# Shaping a minibinder against a Lactobacillus DUF2188 protein

The surface we are looking at is made of a helix, some neighboring strands and the loops around them. It is rich in lysine and arginine, with a small nonpolar patch of proline and leucine among the charges. It belongs to our target, a DUF2188 domain-containing protein from Lactobacillus.

Here is the target: MGKAEVTKNVWVTTHGDKWAVKIAGSDKISKTFDRKPDALEYAKRLAQKEKTELISQKRNGRINLKNSYGHDSPKAAG

And here is the starting design, an 88-residue minibinder: SEEESEEEVAEYYRDVVDEVGASLVERRGMSPSEARALVRRILRENDSEEDILAEFRRYISNQSDLNMAMVLLDDYMDARAEAAAAAQ

Predicted complex (target, then binder):
Amino acid sequence: MGKAEVTKNVWVTTHGDKWAVKIAGSDKISKTFDRKPDALEYAKRLAQKEKTELISQKRNGRINLKNSYGHDSPKAAG
Amino acid sequence: SEEESEEEVAEYYRDVVDEVGASLVERRGMSPSEARALVRRILRENDSEEDILAEFRRYISNQSDLNMAMVLLDDYMDARAEAAAAAQ
Repeated sequence: MGKAEVTKNVWVTTHGDKWAVKIAGSDKISKTFDRKPDALEYAKRLAQKEKTELISQKRNGRINLKNSYGHDSPKAAG
Repeated sequence: SEEESEEEVAEYYRDVVDEVGASLVERRGMSPSEARALVRRILRENDSEEDILAEFRRYISNQSDLNMAMVLLDDYMDARAEAAAAAQ
């Protein structure tokens, strides 16, 4: 019995005065960028690869982007 | 604060100009300075997000470029509105 890793959403959030790309469920920031467009492009490529959602926040915490590149996650085995 | 709001507006404004401008350079062969000047003019001459997007759509046909422009414009328009409210 094994667990398949579920496809996890990719977030673009603030990190200090920079933008961070994070994968949901990870403790670590995947990468940081000075400018939001660069973070968005990196996060888009990750979300496409993982067939999951790209979610982007404004600096005030509100979400203003939610793009899906594939909704079906591999089923995790218990 | 009002100063933090204005810094946010400036950051987003720069992102819109740079990213839409880069699309014009890459796809339409404009010089960087001509591209940035066009984007600044569009932002200056149109007050509503709808009118600005209509102008962007006249020049941007690549859907990925347009999607980026729309997100960044939304950020910019929100920051601009928040800065105006903070100044009142």

The binder meets this surface with two helices. Helix 1 lies by the target's R35, P37 and R59, while helix 4 covers the target's L40 and L65 and reaches its K36, K44, K58 and N64. Each round mutates the binder, starting from the running best. Keep in mind that every structure and binding outcome here is computed, and none is measured.

## The salt bridges and their neighbors

Round one makes two mutations, D to I at position 15 and D to Y at position 75. The binder's D15 forms a salt bridge with target R35 and rests against target P37, while its D75 pairs with target K36 and hydrogen-bonds to target N64. So, this variant versus the running best: it is predicted to bind more weakly. It has no reliable placement on the target, so we cannot read new contacts. Giving up two salt bridges is a plausible cause.

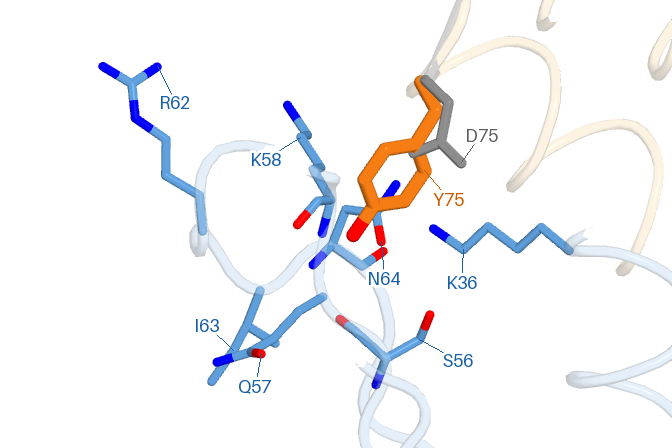
D to Y at position 75, laid onto the earlier design's pose, with the old side chain gray, the new one orange and target residues including K36 and N64 blue. The close-ups each come from a single predicted structure, whose polar contacts are dashed; some don't hold up in repeat predictions, and the text doesn't count them.

Round two changes M to F at position 68 and D to L at position 78. The methionine touches target P37 and L40, and the aspartate pairs with target K58. The predicted consequence is that binding worsens. The arrangement of the complex is again uncertain. A rigid ring may fit poorly where a flexible chain sat, and leucine cannot form a salt bridge.

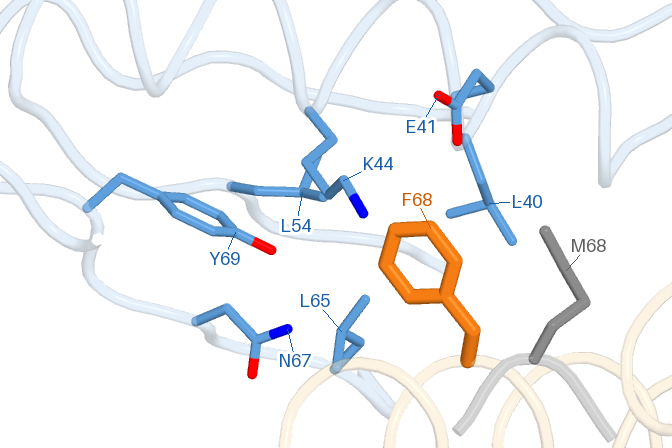
M to F at position 68, with target L40, K44 and L65.

Round three tries S to D at position 64 and D to H at position 75. The serine hydrogen-bonds to target K44, and the aspartate holds target K36 and N64. The pair is computed to be unfavorable for binding. The binder shifts, with its D64 against target K44 and Y69, and its H75 hydrogen-bonding to target K36 and touching target K58. Its M68 gains contacts, but its E8 and E19 lose theirs. Trading a salt bridge for a hydrogen bond may be part of the cost.

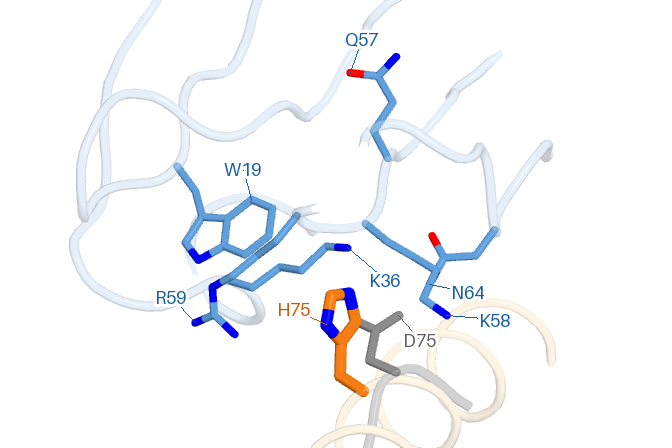
D to H at position 75, with target K36, K58 and N64.

Round four changes E to R at position 8, which lies against target R59, and D to G at position 74, which hydrogen-bonds to target N64. Benchmarked against the running best, the variant ranks about equally for predicted binding. The new arginine still touches target R59 despite their like charges, and the glycine makes no lasting contact. Apparently neither original side chain is essential, although opposing effects could cancel.

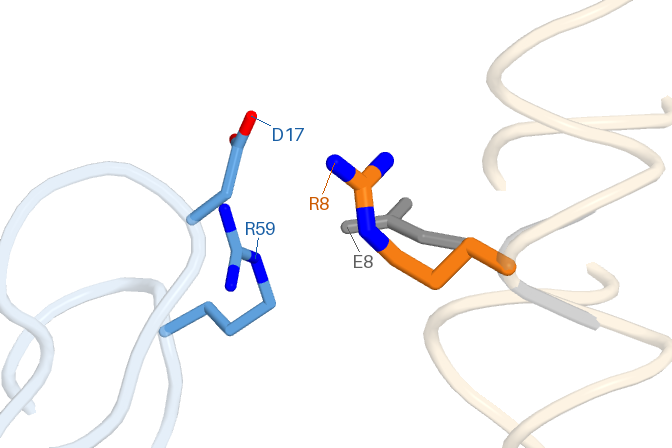
E to R at position 8, with the old binder laid onto the new pose beside target D17 and R59.

Round five takes the same two residues, facing target R59 and N64, and changes E to K at position 8 and D to E at position 74. This variant versus the running best: modelled binding is weaker. No trustworthy pose emerges. Charge repulsion alone is a poor explanation, since arginine was tolerated at position 8, so perhaps the longer acid fits badly at 74.

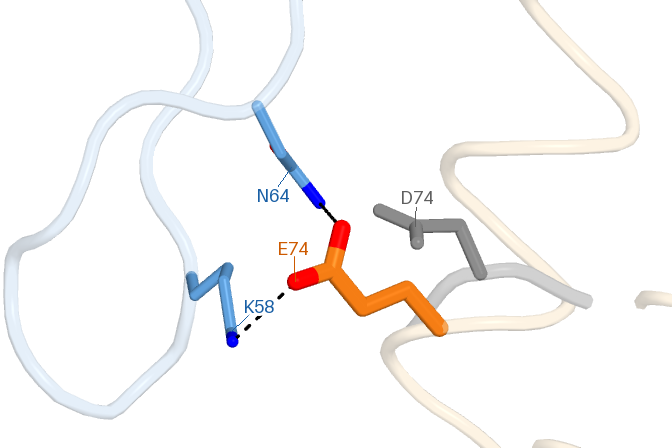
D to E at position 74, with target K58 and N64.

## Around the target's R35 and P37

Round six brings R to P at position 14 and E to L at position 19. The arginine sits near the like charge of target R35, and the glutamate leans on target P37. As for the consequences, predicted binding worsens. We have no dependable structure to inspect, but proline removes a backbone hydrogen bond and may well distort helix 1.

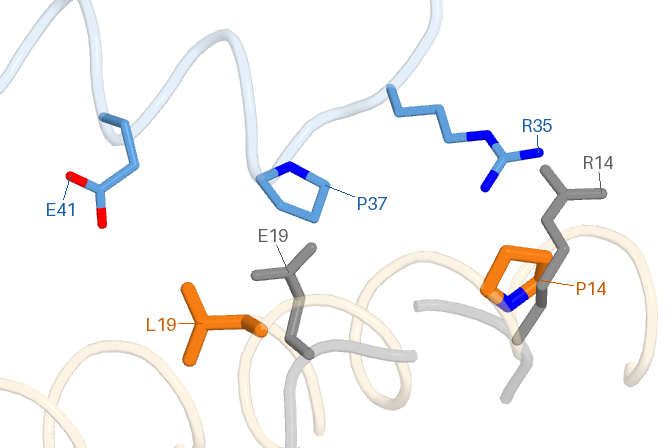
E to L at position 19 and R to P at position 14, with target R35, P37 and E41.

Round seven swaps acids: D to E at position 18, which pairs with target R35, and E to D at position 19, which touches target P37. The swap is predicted to be unfavorable. The binder's E18 keeps the salt bridge, but its D19 makes no steady contact and its E8 leaves target R59. Position 19 may need more reach than aspartate offers.

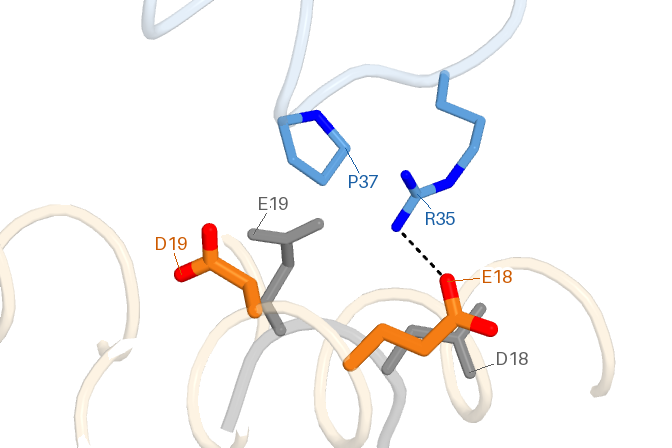
E to D at position 19 and D to E at position 18, with target R35 and P37.

Round eight changes E to I at position 19 and L to A at position 72. Both old residues touch target P37. Set against the running best, the variant ranks about the same for computed binding. Isoleucine keeps that contact, alanine loses it, and the binder shifts. Several contacts go, while binder E26 gains a salt bridge with target K44 and binder S64 a backbone hydrogen bond with target N67. Gains may offset losses. The starting design is still our running best.

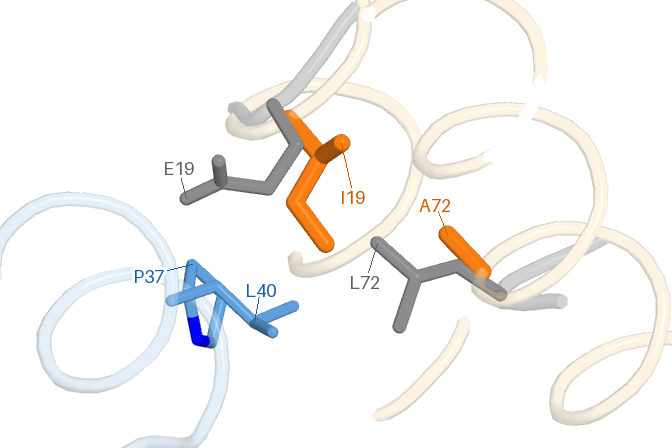
E to I at position 19 and L to A at position 72, with the old binder laid onto the new pose beside target P37 and L40.

## Beside the target's R59

Round nine changes E to R at position 6, which has no steady partner on the target, and E to L at position 8, which lies against target R59. So, this variant versus the running best: it is predicted to bind tighter, and we carry both mutations forward. The binder's R6 also has no partner, and its L8 rests on target R59. Leucine may suit the hydrocarbon stretch of that arginine, but the mutations come together, so neither gets sole credit.

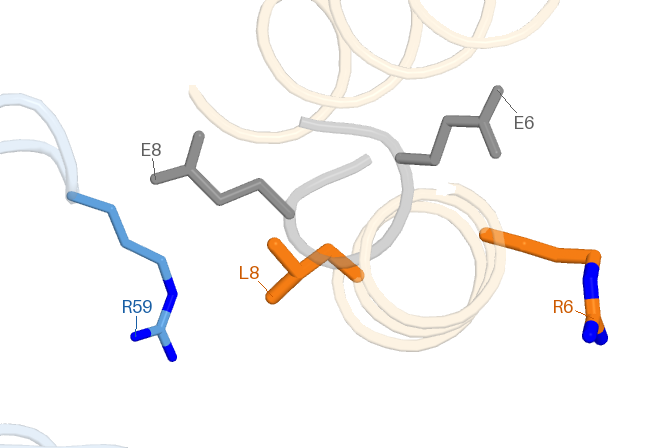
E to L at position 8 and E to R at position 6, with target R59.

Round ten tries L to M at position 8, against target R59, and N to H at position 62, a loop residue without a steady contact. Here the consequence is that modelled binding worsens. Methionine still touches target R59 and histidine finds no partner, but a hydrogen bond between the binder's N67 and the target's N67 disappears. Contacts at the mutated sites do not explain the result.

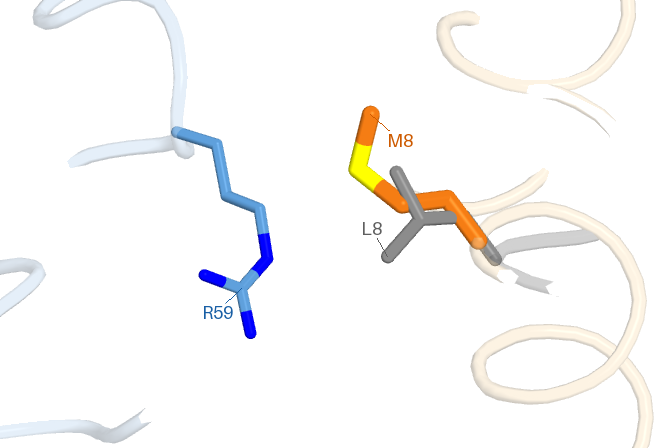
L to M at position 8, with target R59.

## Along the binder's helix 4

Round eleven changes R to E at position 58, in helix 3 with no steady target contact, and D to E at position 75, the partner of target K36 and N64. This pair is predicted to be strongly unfavorable. The binder's E58 stays out of contact. Its E75 forms salt bridges with target K36 and R59 but lacks the hydrogen bond to target N64, and binder V71 loses its backbone bond to that residue too. I would infer that aspartate's exact reach matters more than an extra salt bridge, though position 58 may contribute.

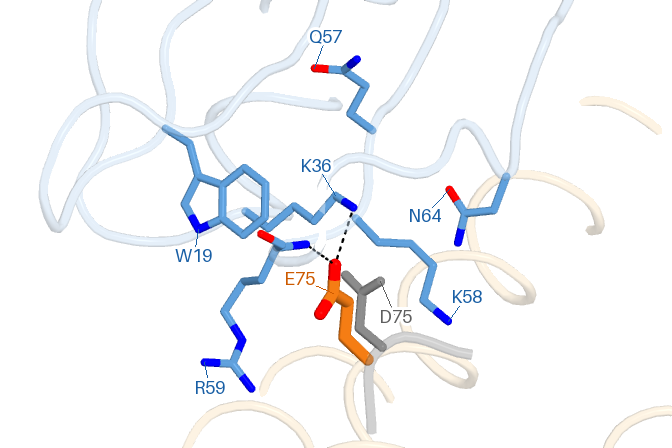
D to E at position 75, with target W19, K36, K58, R59 and N64.

Round twelve makes Q to E at position 63, which has no regular partner, and S to A at position 64, which hydrogen-bonds to target K44. Benchmarked against the running best, the variant ranks lower for predicted binding. The glutamate stays free and the alanine only grazes target K44. Binder E19 gains a salt bridge with target R35, but the bond between the two chains' N67 residues goes. Losing the serine hydroxyl may matter, as may the added charge.

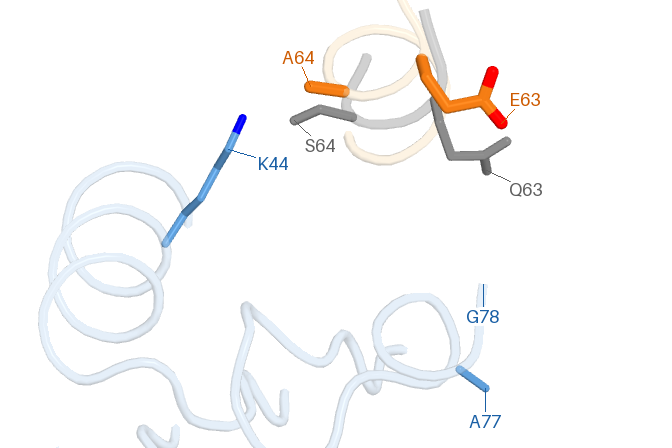
S to A at position 64 and Q to E at position 63, with target K44, A77 and G78.

Round thirteen changes R to H at position 14, near target R35, and L to Q at position 72, on target P37. This variant versus the running best: it is expected to bind far more weakly. Its placement is too uncertain to give contacts. Since alanine was tolerated at 72 in round eight, the trouble may be a polar amide in a nonpolar spot. Then again, both variants that replace binder R14 have fared worse.

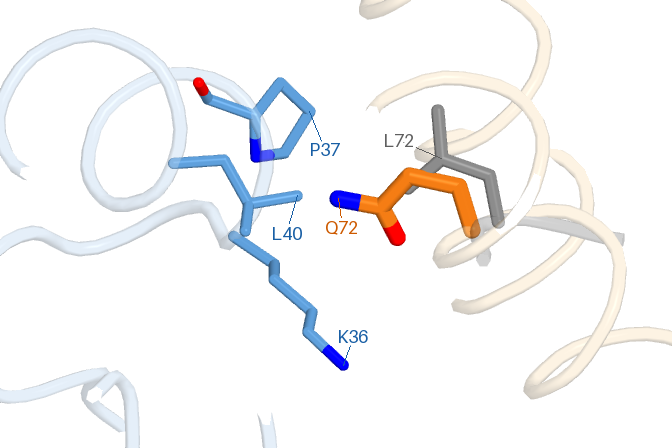
L to Q at position 72, with target K36, P37 and L40.

Round fourteen tries L to K at position 8 and D to E at position 74. The leucine touches target R59, and the aspartate now pairs with target K58 as well as bonding to target N64. The computed consequence is that binding worsens sharply, with no reliable pose. These are the same new residues as in round five, and giving up the leucine might account for the larger drop.

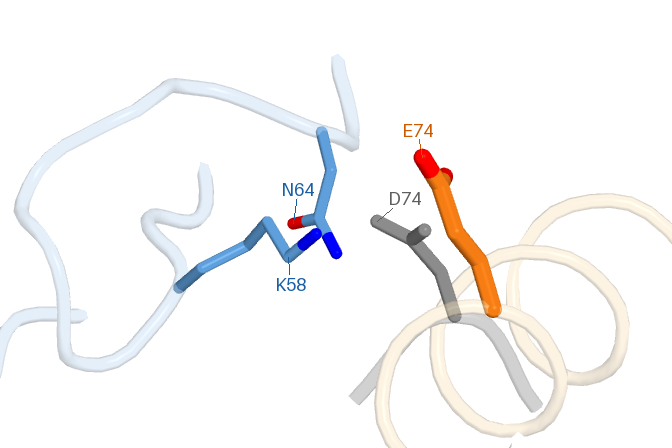
D to E at position 74, beside target K58 and N64.

Round fifteen combines Q to E at position 63, which lacks a steady contact, with D to E at position 78, the partner of target K58. The combination is modelled as unfavorable. The binder's E63 remains free, while its E78 keeps the salt bridge and adds a hydrogen bond to target N60. However, binder V71 loses hold of target N64, and the two N67 residues lose their bond. The longer acid may nudge helix 4, or the cause may be E63, shared with round twelve.

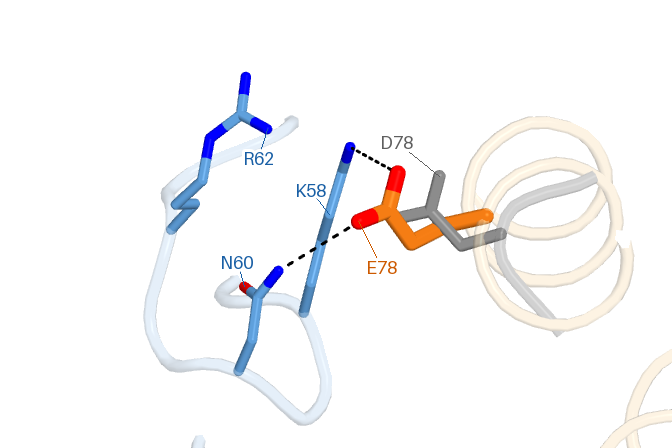
D to E at position 78, with target K58, N60 and R62.

## Over the target's L40, N64 and L65

Round sixteen is a single mutation, V to A at position 71. The valine sits against target N64 and L65 and makes a backbone hydrogen bond with the former. Benchmarked against the running best, the variant ranks far higher for predicted binding, and we carry it forward. Alanine keeps both interactions with target N64 but no longer touches target L65. Binder S64 switches its hydrogen bonding from target K44 to target N67, binder E19 slips off target P37, and binder R27 nears target K44. The smaller side chain probably lets helix 4 settle better against the target's strand.

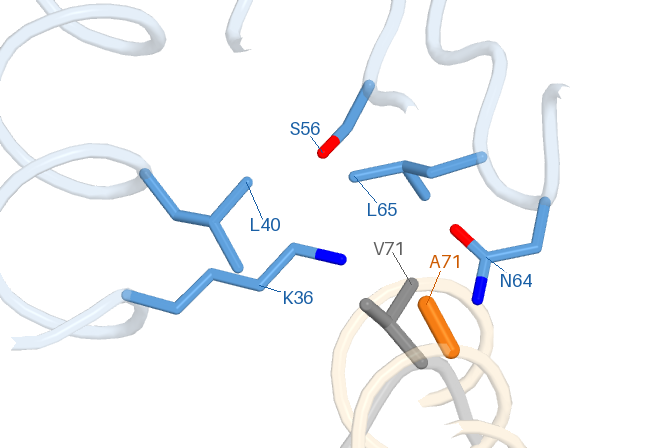
V to A at position 71, with target L40, N64 and L65.

Round seventeen changes E to Y at position 19, now only brushing target P37, and M to I at position 68, now against target L40 and L65. The pair is predicted to be favorable, and both mutations stay. Tyrosine rests on target P37, isoleucine keeps only target L65, and binder A71 gains contact with that same leucine. Aromatic rings often stack well on proline, and isoleucine may fit the strand snugly, but we cannot separate the two effects.

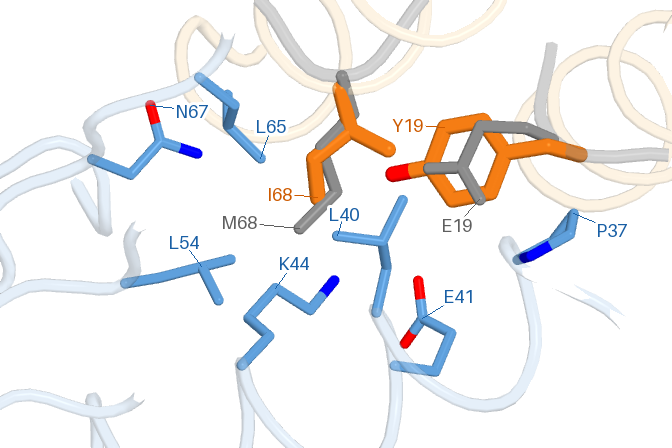
M to I at position 68 and E to Y at position 19, with target P37, L40 and L65.

## The whole interface

That variant is our overall best, predicted to bind far better than the start. It carries R6, L8, Y19, I68 and A71.

Here is its sequence: SEEESRELVAEYYRDVVDYVGASLVERRGMSPSEARALVRRILRENDSEEDILAEFRRYISNQSDLNIAMALLDDYMDARAEAAAAAQ

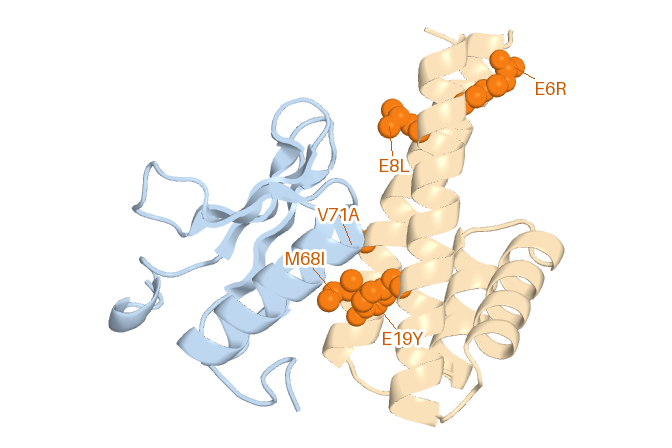
The whole final complex, with the target pale blue, the binder pale orange and side chains that differ from the start as orange spheres.

So what does this target want? The predictions favor aspartates facing its positive charges: binder positions 15 and 18 for target R35, 75 for target K36, and 74 and 78 for target K58. They also favor a helix 4 that hydrogen-bonds to the target's N64 and N67, with serine at binder position 64 and asparagine at 67. The clearest lesson, and the only one from an isolated mutation, is alanine rather than valine at binder position 71.

For packing, the favored binder has leucine at 8 against target R59, tyrosine at 19 and leucine at 72 on target P37, and isoleucine at 68 on target L65. With the caution that these mutations came in pairs, the predictions argue against longer acids at binder positions 74, 75 and 78, a ring at 75, a polar amide at 72, lysine at 8 and proline within helix 1.